# Shaping a minibinder against a bacterial DUF3303 protein

The most distinctive residue of this site was the methionine at the very start of the target chain, a flexible, nonpolar side chain approached by all three helices of the starting binder. The target was a bacterial DUF3303 domain-containing protein, and its partner was an 88-residue minibinder.

Target sequence: MLFVVIGKAKAGSSGKERIARRVSWEYPAGMRKVAEYWPLSTEAAVIAVAEADNAASIMRAIVDWDDVFDLTVMPAMMAEQGLELAKQMQAGSST

Starting binder: SETKADKQLKELLKLMVEYYKAKKSGDDEKVKEVYEKMYDIAADMAKEAYEFAKKRGLLTKKIIKAVERFFYQFLNGAINFVDNNFLN

Predicted structure:
Amino acid sequence: MLFVVIGKAKAGSSGKERIARRVSWEYPAGMRKVAEYWPLSTEAAVIAVAEADNAASIMRAIVDWDDVFDLTVMPAMMAEQGLELAKQMQAGSST
Amino acid sequence: SETKADKQLKELLKLMVEYYKAKKSGDDEKVKEVYEKMYDIAADMAKEAYEFAKKRGLLTKKIIKAVERFFYQFLNGAINFVDNNFLN
């Protein structure tokens, strides 16, 4: 299952600390990076897309970063999945 | 092979179509039935996240709130996708 993660630097946390931790941190068992971006902006420090096998692997990643990021973690579907849902809904409304 | 999370998402997507059809037809009893199934999927995922943190002594007030937000985002995200894009 895909997840979108937005990390905003927590007030009072150190950018040096976040970078040093990221250098050594690896995605936990049950998660895989699809894409990870470090925006050149103060609005967000990280935007990432990851696959997760279960909710426990997502929770591991949250726990690893919760002290230095305000994380927003959102389940996501591929656009192709959303388009297929739209087709199924439109087929059911033929009247 | 298909993971637990893949199966949960696949079932949620199926239930979103059923939710749409029940709402469109005005079958309020079916709407409630489908909503409860969607709720159960979101609740199971939240419980798994909660139990992971609990077993490791990681439950803080902030982590409990993160689990609750994950639950609400998952369930309300599915409902709002249907409501806002196909029913409104």

All structures, and the binding effects judged from them, were computed rather than measured. Each variant was built on the current lead, initially the starting binder, and its swaps were carried forward only if it ranked higher.

## 1. D6E

With D6E, predicted binding held steady. Binder Asp6, in helix 1, had hydrogen-bonded to the backbone of target Met1, whereas the longer glutamate only grazed that residue. Helix 3 meanwhile gained contacts with target Ile58, Met59 and Val63, which may have offset the loss. Asp6 stayed.

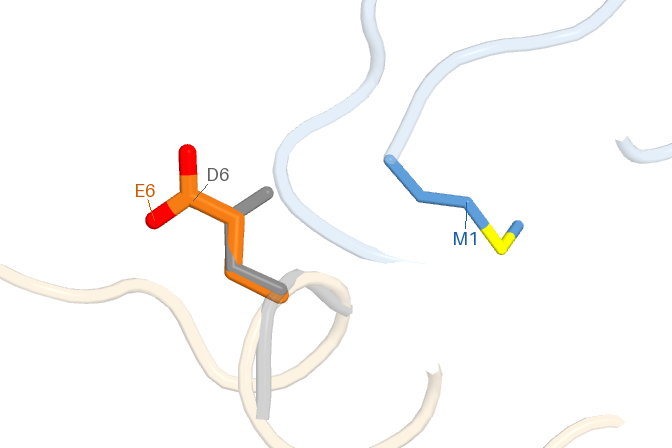
D6E beside target Met1, with the old side chain in gray, the new one in orange and the target in blue. These views use one predicted model apiece and draw its polar contacts as dashes; the text goes by what most predictions agree on, which may be fewer bonds.

## 2. A5V

What A5V did to predicted binding was reduce it. Binder Ala5, in helix 1, had rested against target Met1 and Asp53, forming a backbone-to-backbone hydrogen bond with the latter. Valine kept both neighbours and reached target Asn54, but the bond disappeared. Its branched side chain probably held the backbones apart, and the swap was dropped.

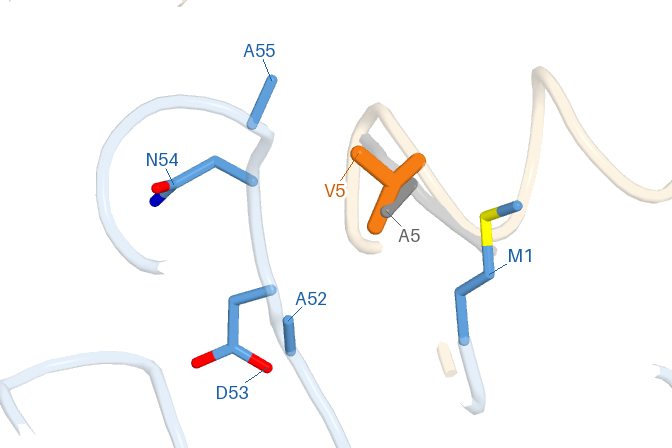
A5V with target Met1 and the stretch from Ala52 to Ala55.

## 3. Y20D

Grafting Y20D onto the current lead left its modelled grip essentially unchanged. Binder Tyr20, in helix 1, had touched target Met89 and hydrogen-bonded to Ser93. Aspartate retained only the Met89 contact. Possible compensation came from binder Lys24, which bonded to the Met89 backbone, and binder Phe81, which met target Gly82 and Leu85. Tyr20 remained.

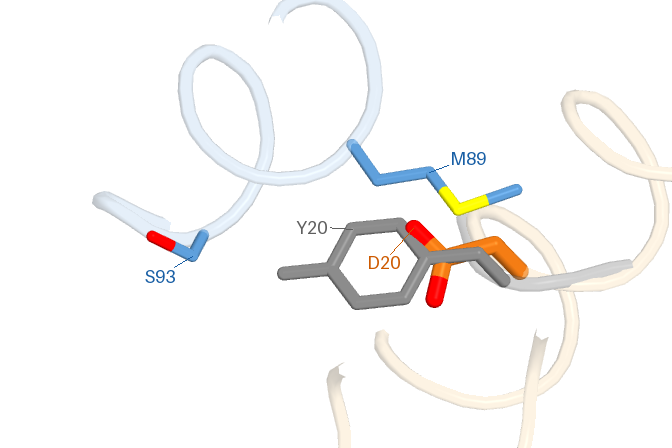
Y20D near target Met89 and Ser93.

## 4. T3R and F52L

What T3R and F52L did together was reduce predicted binding. Binder Thr3, in the opening loop, had lain against target Asp53, while Phe52, in binder helix 2, had covered target Ala56, Met59 and Arg60. The variant could not be placed reliably on the target, so its contacts were unknown and neither swap could be blamed alone. Both were discarded.

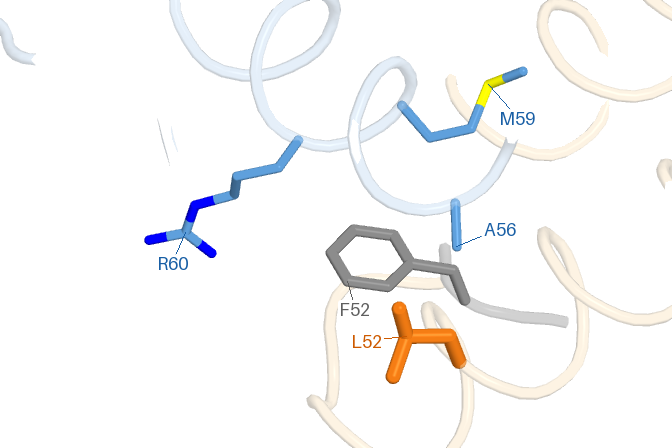
F52L with target Ala56, Met59 and Arg60.

## 5. L9D

L9D yielded a binder expected to grip about as firmly as the current lead. Leu9, in binder helix 1, had leaned on target Met1; aspartate only brushed Met1 and Gln81. Binder Leu13 lost target Met77, while binder Val67 gained target Met59. Tolerance of a charge here suggested that the leucine contact contributed little, but the swap was not adopted.

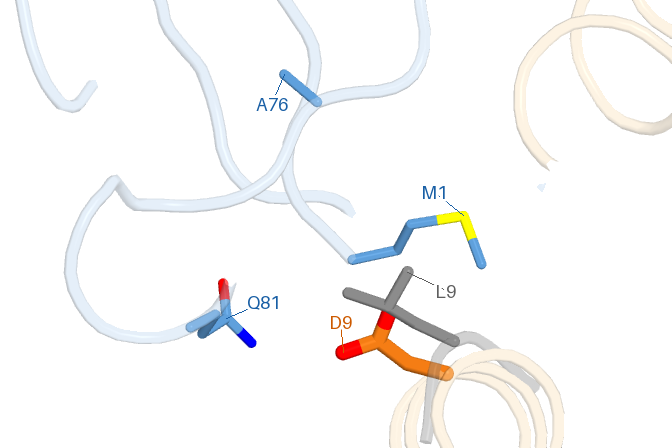
L9D among target Met1, Ala76 and Gln81.

## 6. Q73M

With Q73M, computed binding came out about equal to that of the current lead. Binder Gln73, in helix 3, had skimmed the target strand from Thr72 to Met74. Methionine settled against Met74, and binder Ile63 and Val67 gained target Val63 and Met59, respectively. These added nonpolar contacts brought no clear benefit, so Gln73 stayed.

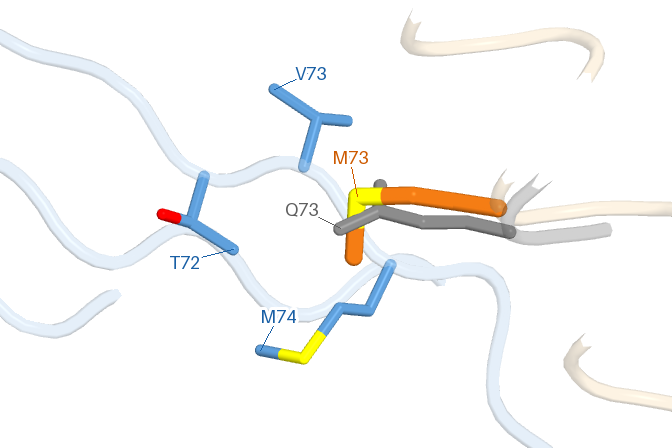
Q73M alongside target Thr72, Val73 and Met74.

## 7. Q73E

With Q73E, predicted binding held steady. Glutamate stayed at the fringe of the same target strand, lightly touching Val73 and Pro75, while binder Lys62 gained a hydrogen bond to the backbone of target Asp66. Amide, nonpolar and acidic side chains had now fared alike, suggesting a permissive position. The lead was unchanged.

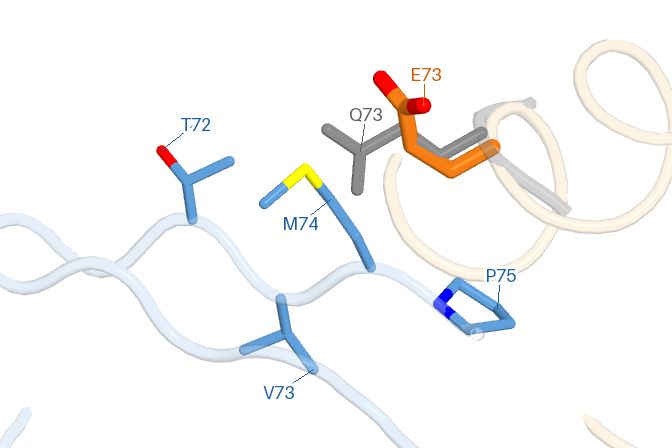
Q73E alongside target residues Thr72 to Pro75.

## 8. Y20V and E48F

The effect of Y20V with E48F was to reduce predicted binding sharply. Binder Tyr20 had contacted target Met89 and Ser93, and Glu48, in binder helix 2, had sat against target Ala55 and Ala56. No trustworthy arrangement emerged for the new complex, and both swaps were dropped.

The earlier tolerance of Y20D cast suspicion on E48F. Those alanines began a target helix, where exposed backbone amides generally suit a carboxylate better than a phenyl ring. Neither swap was tested alone, however.

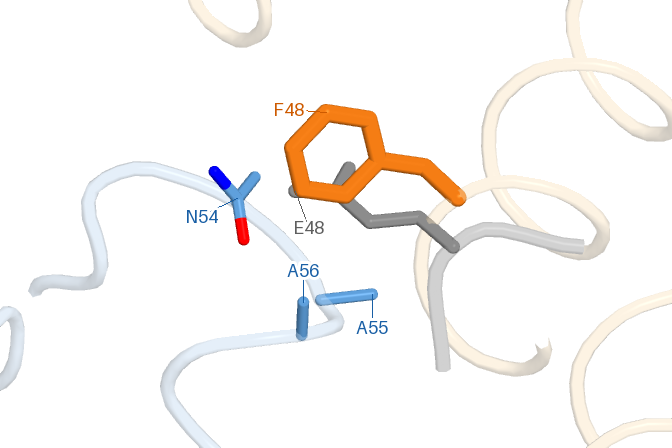
E48F near target Asn54, Ala55 and Ala56.

## 9. K62R

Grafting K62R onto the current lead improved its predicted grip. Binder Lys62, in helix 3, had touched target Asp66 and formed a salt bridge with Asp70, but lay near the like charge of target Lys10. Arginine bridged to Asp66 instead, without that close approach, and helix 3 gained contacts with target Ile58, Met59 and Val63.

Those nonpolar gains had also accompanied the neutral D6E swap, so better charge pairing seemed the likelier explanation. K62R was carried forward.

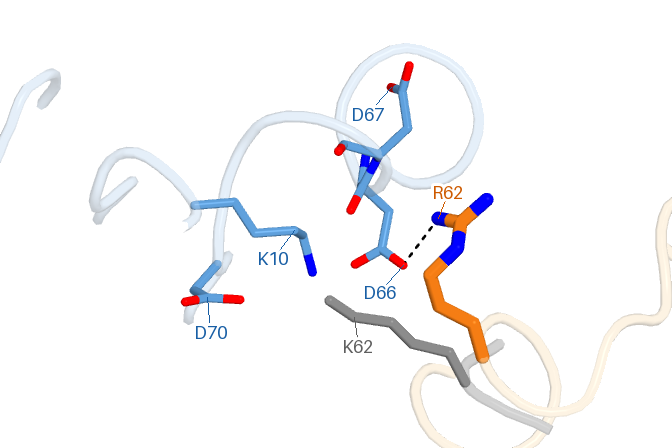
K62R with target Lys10, Asp66, Asp67 and Asp70.

## 10. A5Y

What A5Y did was cut predicted binding severely. Beyond alanine's target neighbours, Met1 and Asp53, tyrosine reached Phe3, Asn54, Ala55 and Ile58, and hydrogen-bonded to the Ala55 backbone. Yet the backbone bond to Asp53 vanished, and binder Met45 lost target Ala55. As with valine, extra contact apparently could not repay the cost of crowding this close approach. Ala5 stayed.

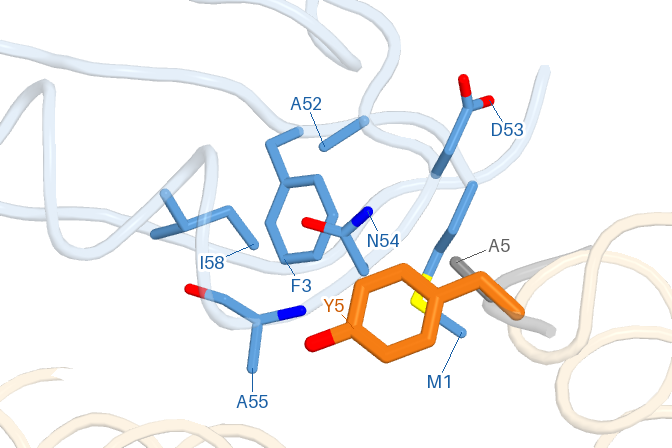
A5Y among target Met1, Phe3, Asp53, Asn54, Ala55 and Ile58.

## 11. L58F

L58F yielded a binder predicted to hold the target about as firmly as the current lead. Binder Leu58, in the loop between helices 2 and 3, had touched target Val63. Phenylalanine preserved that contact and extended to target Arg60. Leucine apparently supplied enough nonpolar surface already, and it was retained.

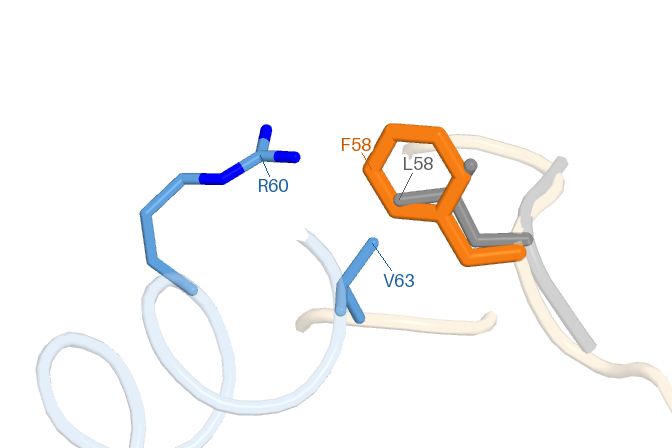
L58F beside target Arg60 and Val63.

## 12. Y20F

With Y20F, modelled binding came out about level with the current lead. In that lead, binder Tyr20 contacted only target Met89, and phenylalanine did the same. Together with Y20D, this suggested that neither the hydroxyl nor the ring was essential. The swap was not kept.

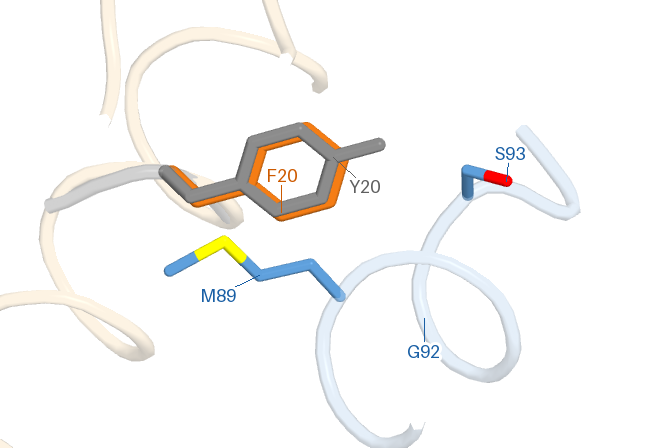
Y20F near target Met89, Gly92 and Ser93.

## 13. A5I and L13M

With A5I and L13M, both in binder helix 1, predicted binding weakened. Isoleucine added target Phe3 and Asn54 but gave up the backbone bond to Asp53. Methionine kept leucine's contacts with target Gln81 and Leu85 but lost Met77, and binder Met45 parted from target Met1 and Ala55.

The effects could not be separated, although the missing bond echoed both earlier enlargements of Ala5. Neither swap was retained.

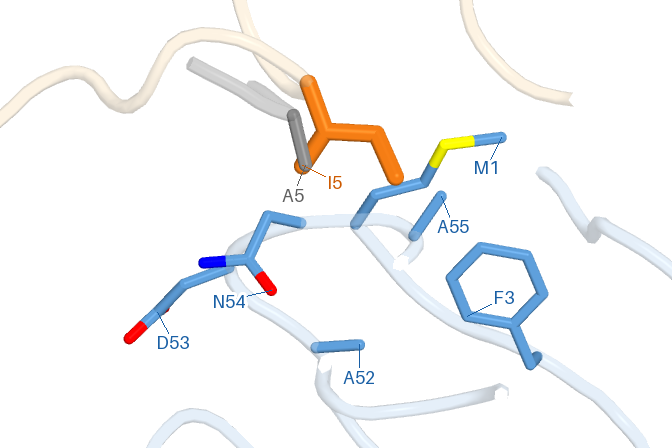
A5I with target Met1, Phe3 and residues Ala52 to Ala55.

## 14. T3S

What T3S did to predicted binding was improve it. In the binder's opening loop, serine lay against target Asp53 just as threonine had, offering a hydroxyl without the adjoining methyl group. Elsewhere, binder Leu13 lost target Met77. These contacts did not explain the gain. T3S joined K62R in the lead.

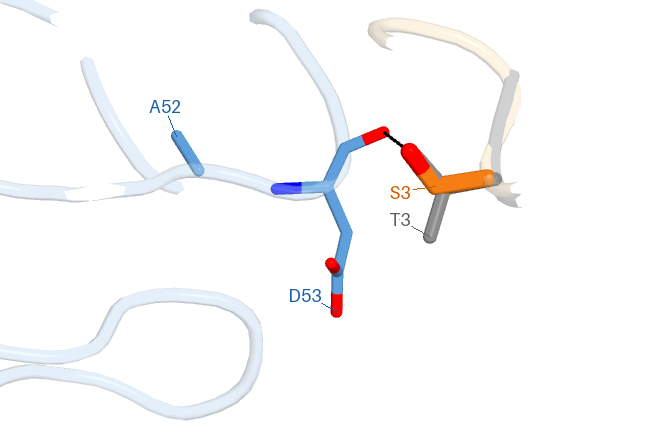
T3S beside target Ala52 and Asp53.

## 15. F52I

Grafting F52I onto the current lead greatly loosened its predicted grip. Binder Phe52 had spanned target Ala56, Met59 and Arg60, whereas isoleucine reached only Ala56. Binder Met45 also lost target Ala55, and gains elsewhere at target Met77 and Pro75 did not compensate.

A broad ring probably covered this helical surface in a way that a shorter, branched chain could not, a reading also consistent with the variant containing F52L. Phe52 stayed.

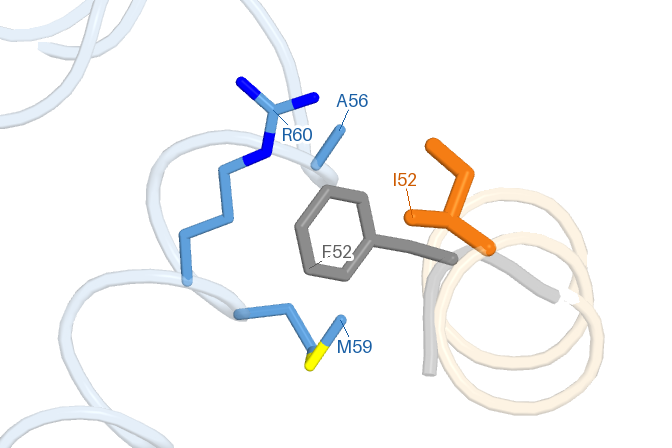
F52I facing target Ala56, Met59 and Arg60.

## 16. A49M

What A49M did was boost computed binding. Binder Ala49, in helix 2, had reached only target Met59; methionine contacted Ala55 as well. Binder Ala53 gained target Met59 as binder Val67 lost it, and binder Phe70 met target Pro75. The long, flexible side chain plausibly filled spare room against the nonpolar face of the target helix. A49M was carried forward.

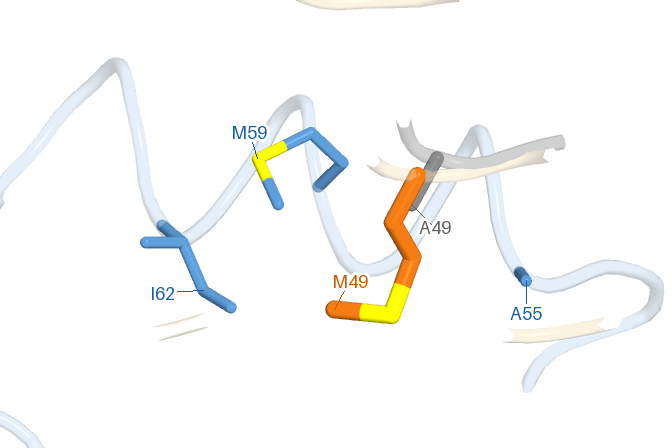
A49M with target Ala55, Met59 and Ile62.

## 17. F74V

F74V yielded a binder predicted to grip more firmly than the current lead. Phe74, in binder helix 3, had contacted target Met1 and Pro75, and valine kept only Pro75. Binder Ala5, Leu13 and Met49 picked up target Met1, Met77 and Ile58, respectively, although binder Ala53 lost target Met59. Binder Asp6 also no longer lay near the like-charged target Glu51.

Removing bulk may have let the surrounding interface settle more comfortably. F74V was kept.

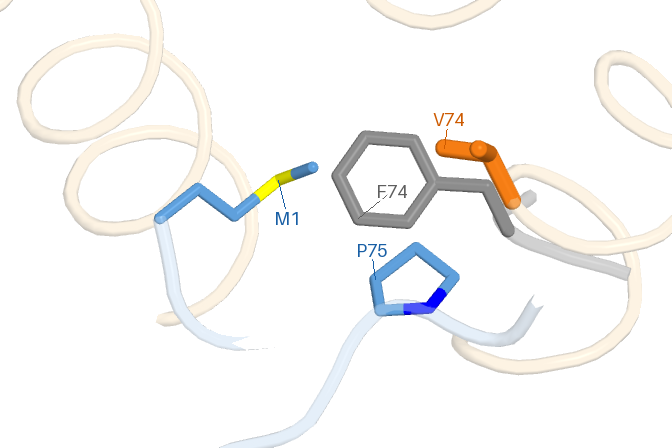
F74V near target Met1 and Pro75.

## 18. A53L and I63L

With A53L and I63L, predicted binding came out stronger than for the current lead. Binder Ala53, in helix 2, had lacked a consistent partner, and leucine reached target Met59. In helix 3, binder Ile63 had touched target Met59 and Val63, whereas Leu63 touched Val63 and Asp66. Binder Leu13 lost target Gln81, and binder Arg62 lay less snugly against Asp66 while keeping its salt bridge.

The leucines may have shared the target surface more effectively, but neither could be credited alone. Both were kept.

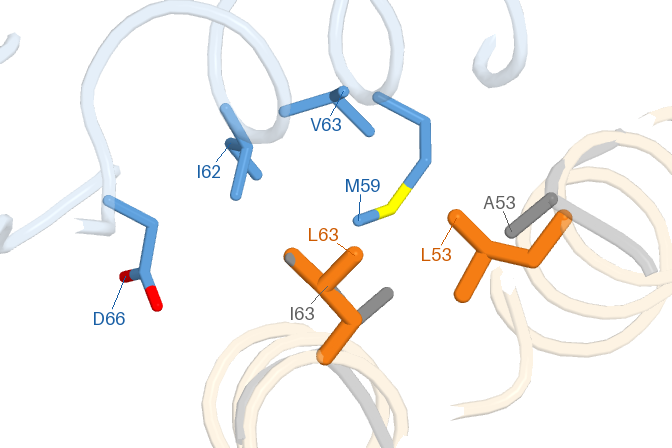
A53L and I63L with target Met59, Ile62, Val63 and Asp66.

## The resulting design

Variant 18 was the best overall, with predicted binding far better than that of the start. It carried T3S, A49M, A53L, K62R, I63L and F74V, and its interface was modelled with confidence.

Final binder: SESKADKQLKELLKLMVEYYKAKKSGDDEKVKEVYEKMYDIAADMAKEMYEFLKKRGLLTKRLIKAVERFFYQVLNGAINFVDNNFLN

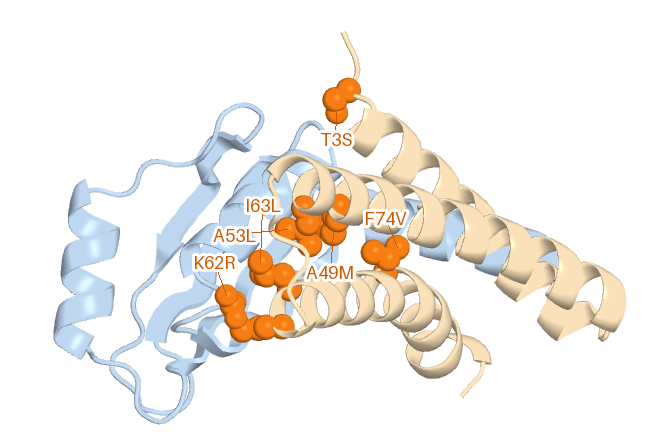
The whole final complex, with the target in pale blue, the binder in pale orange and side chains that differ from the start as orange spheres.

## What this target wanted from a binder

The predictions favored broad nonpolar coverage of the target helix from Ala55 to Val63, especially around Met59. On the binder, that meant an aromatic Phe52, a long, flexible Met49, and Leu53 and Leu63 as a pair. Binder Glu48 hydrogen-bonded to the backbone of target Ala56 in the final model and appeared worth preserving, although its role was never isolated.

Near target Met1 and Asp53, the predictions favored small side chains. Binder Ala5 allowed the backbone-to-backbone bond, Ser3 also bonded to the Asp53 backbone in the final model, and Val74 outperformed phenylalanine beside target Pro75. At the target's acidic loop, they favored arginine over lysine at binder position 62, paired with target Asp66.

Binder positions 6, 9, 20, 58 and 73 tolerated the single swaps tried without clear gain. The changes to avoid, by these predictions, were enlarging Ala5, trading the Phe52 ring for a branched aliphatic chain, and combining Y20V with E48F. Added bulk appeared useful along the nonpolar target helix and costly where the two backbones came together.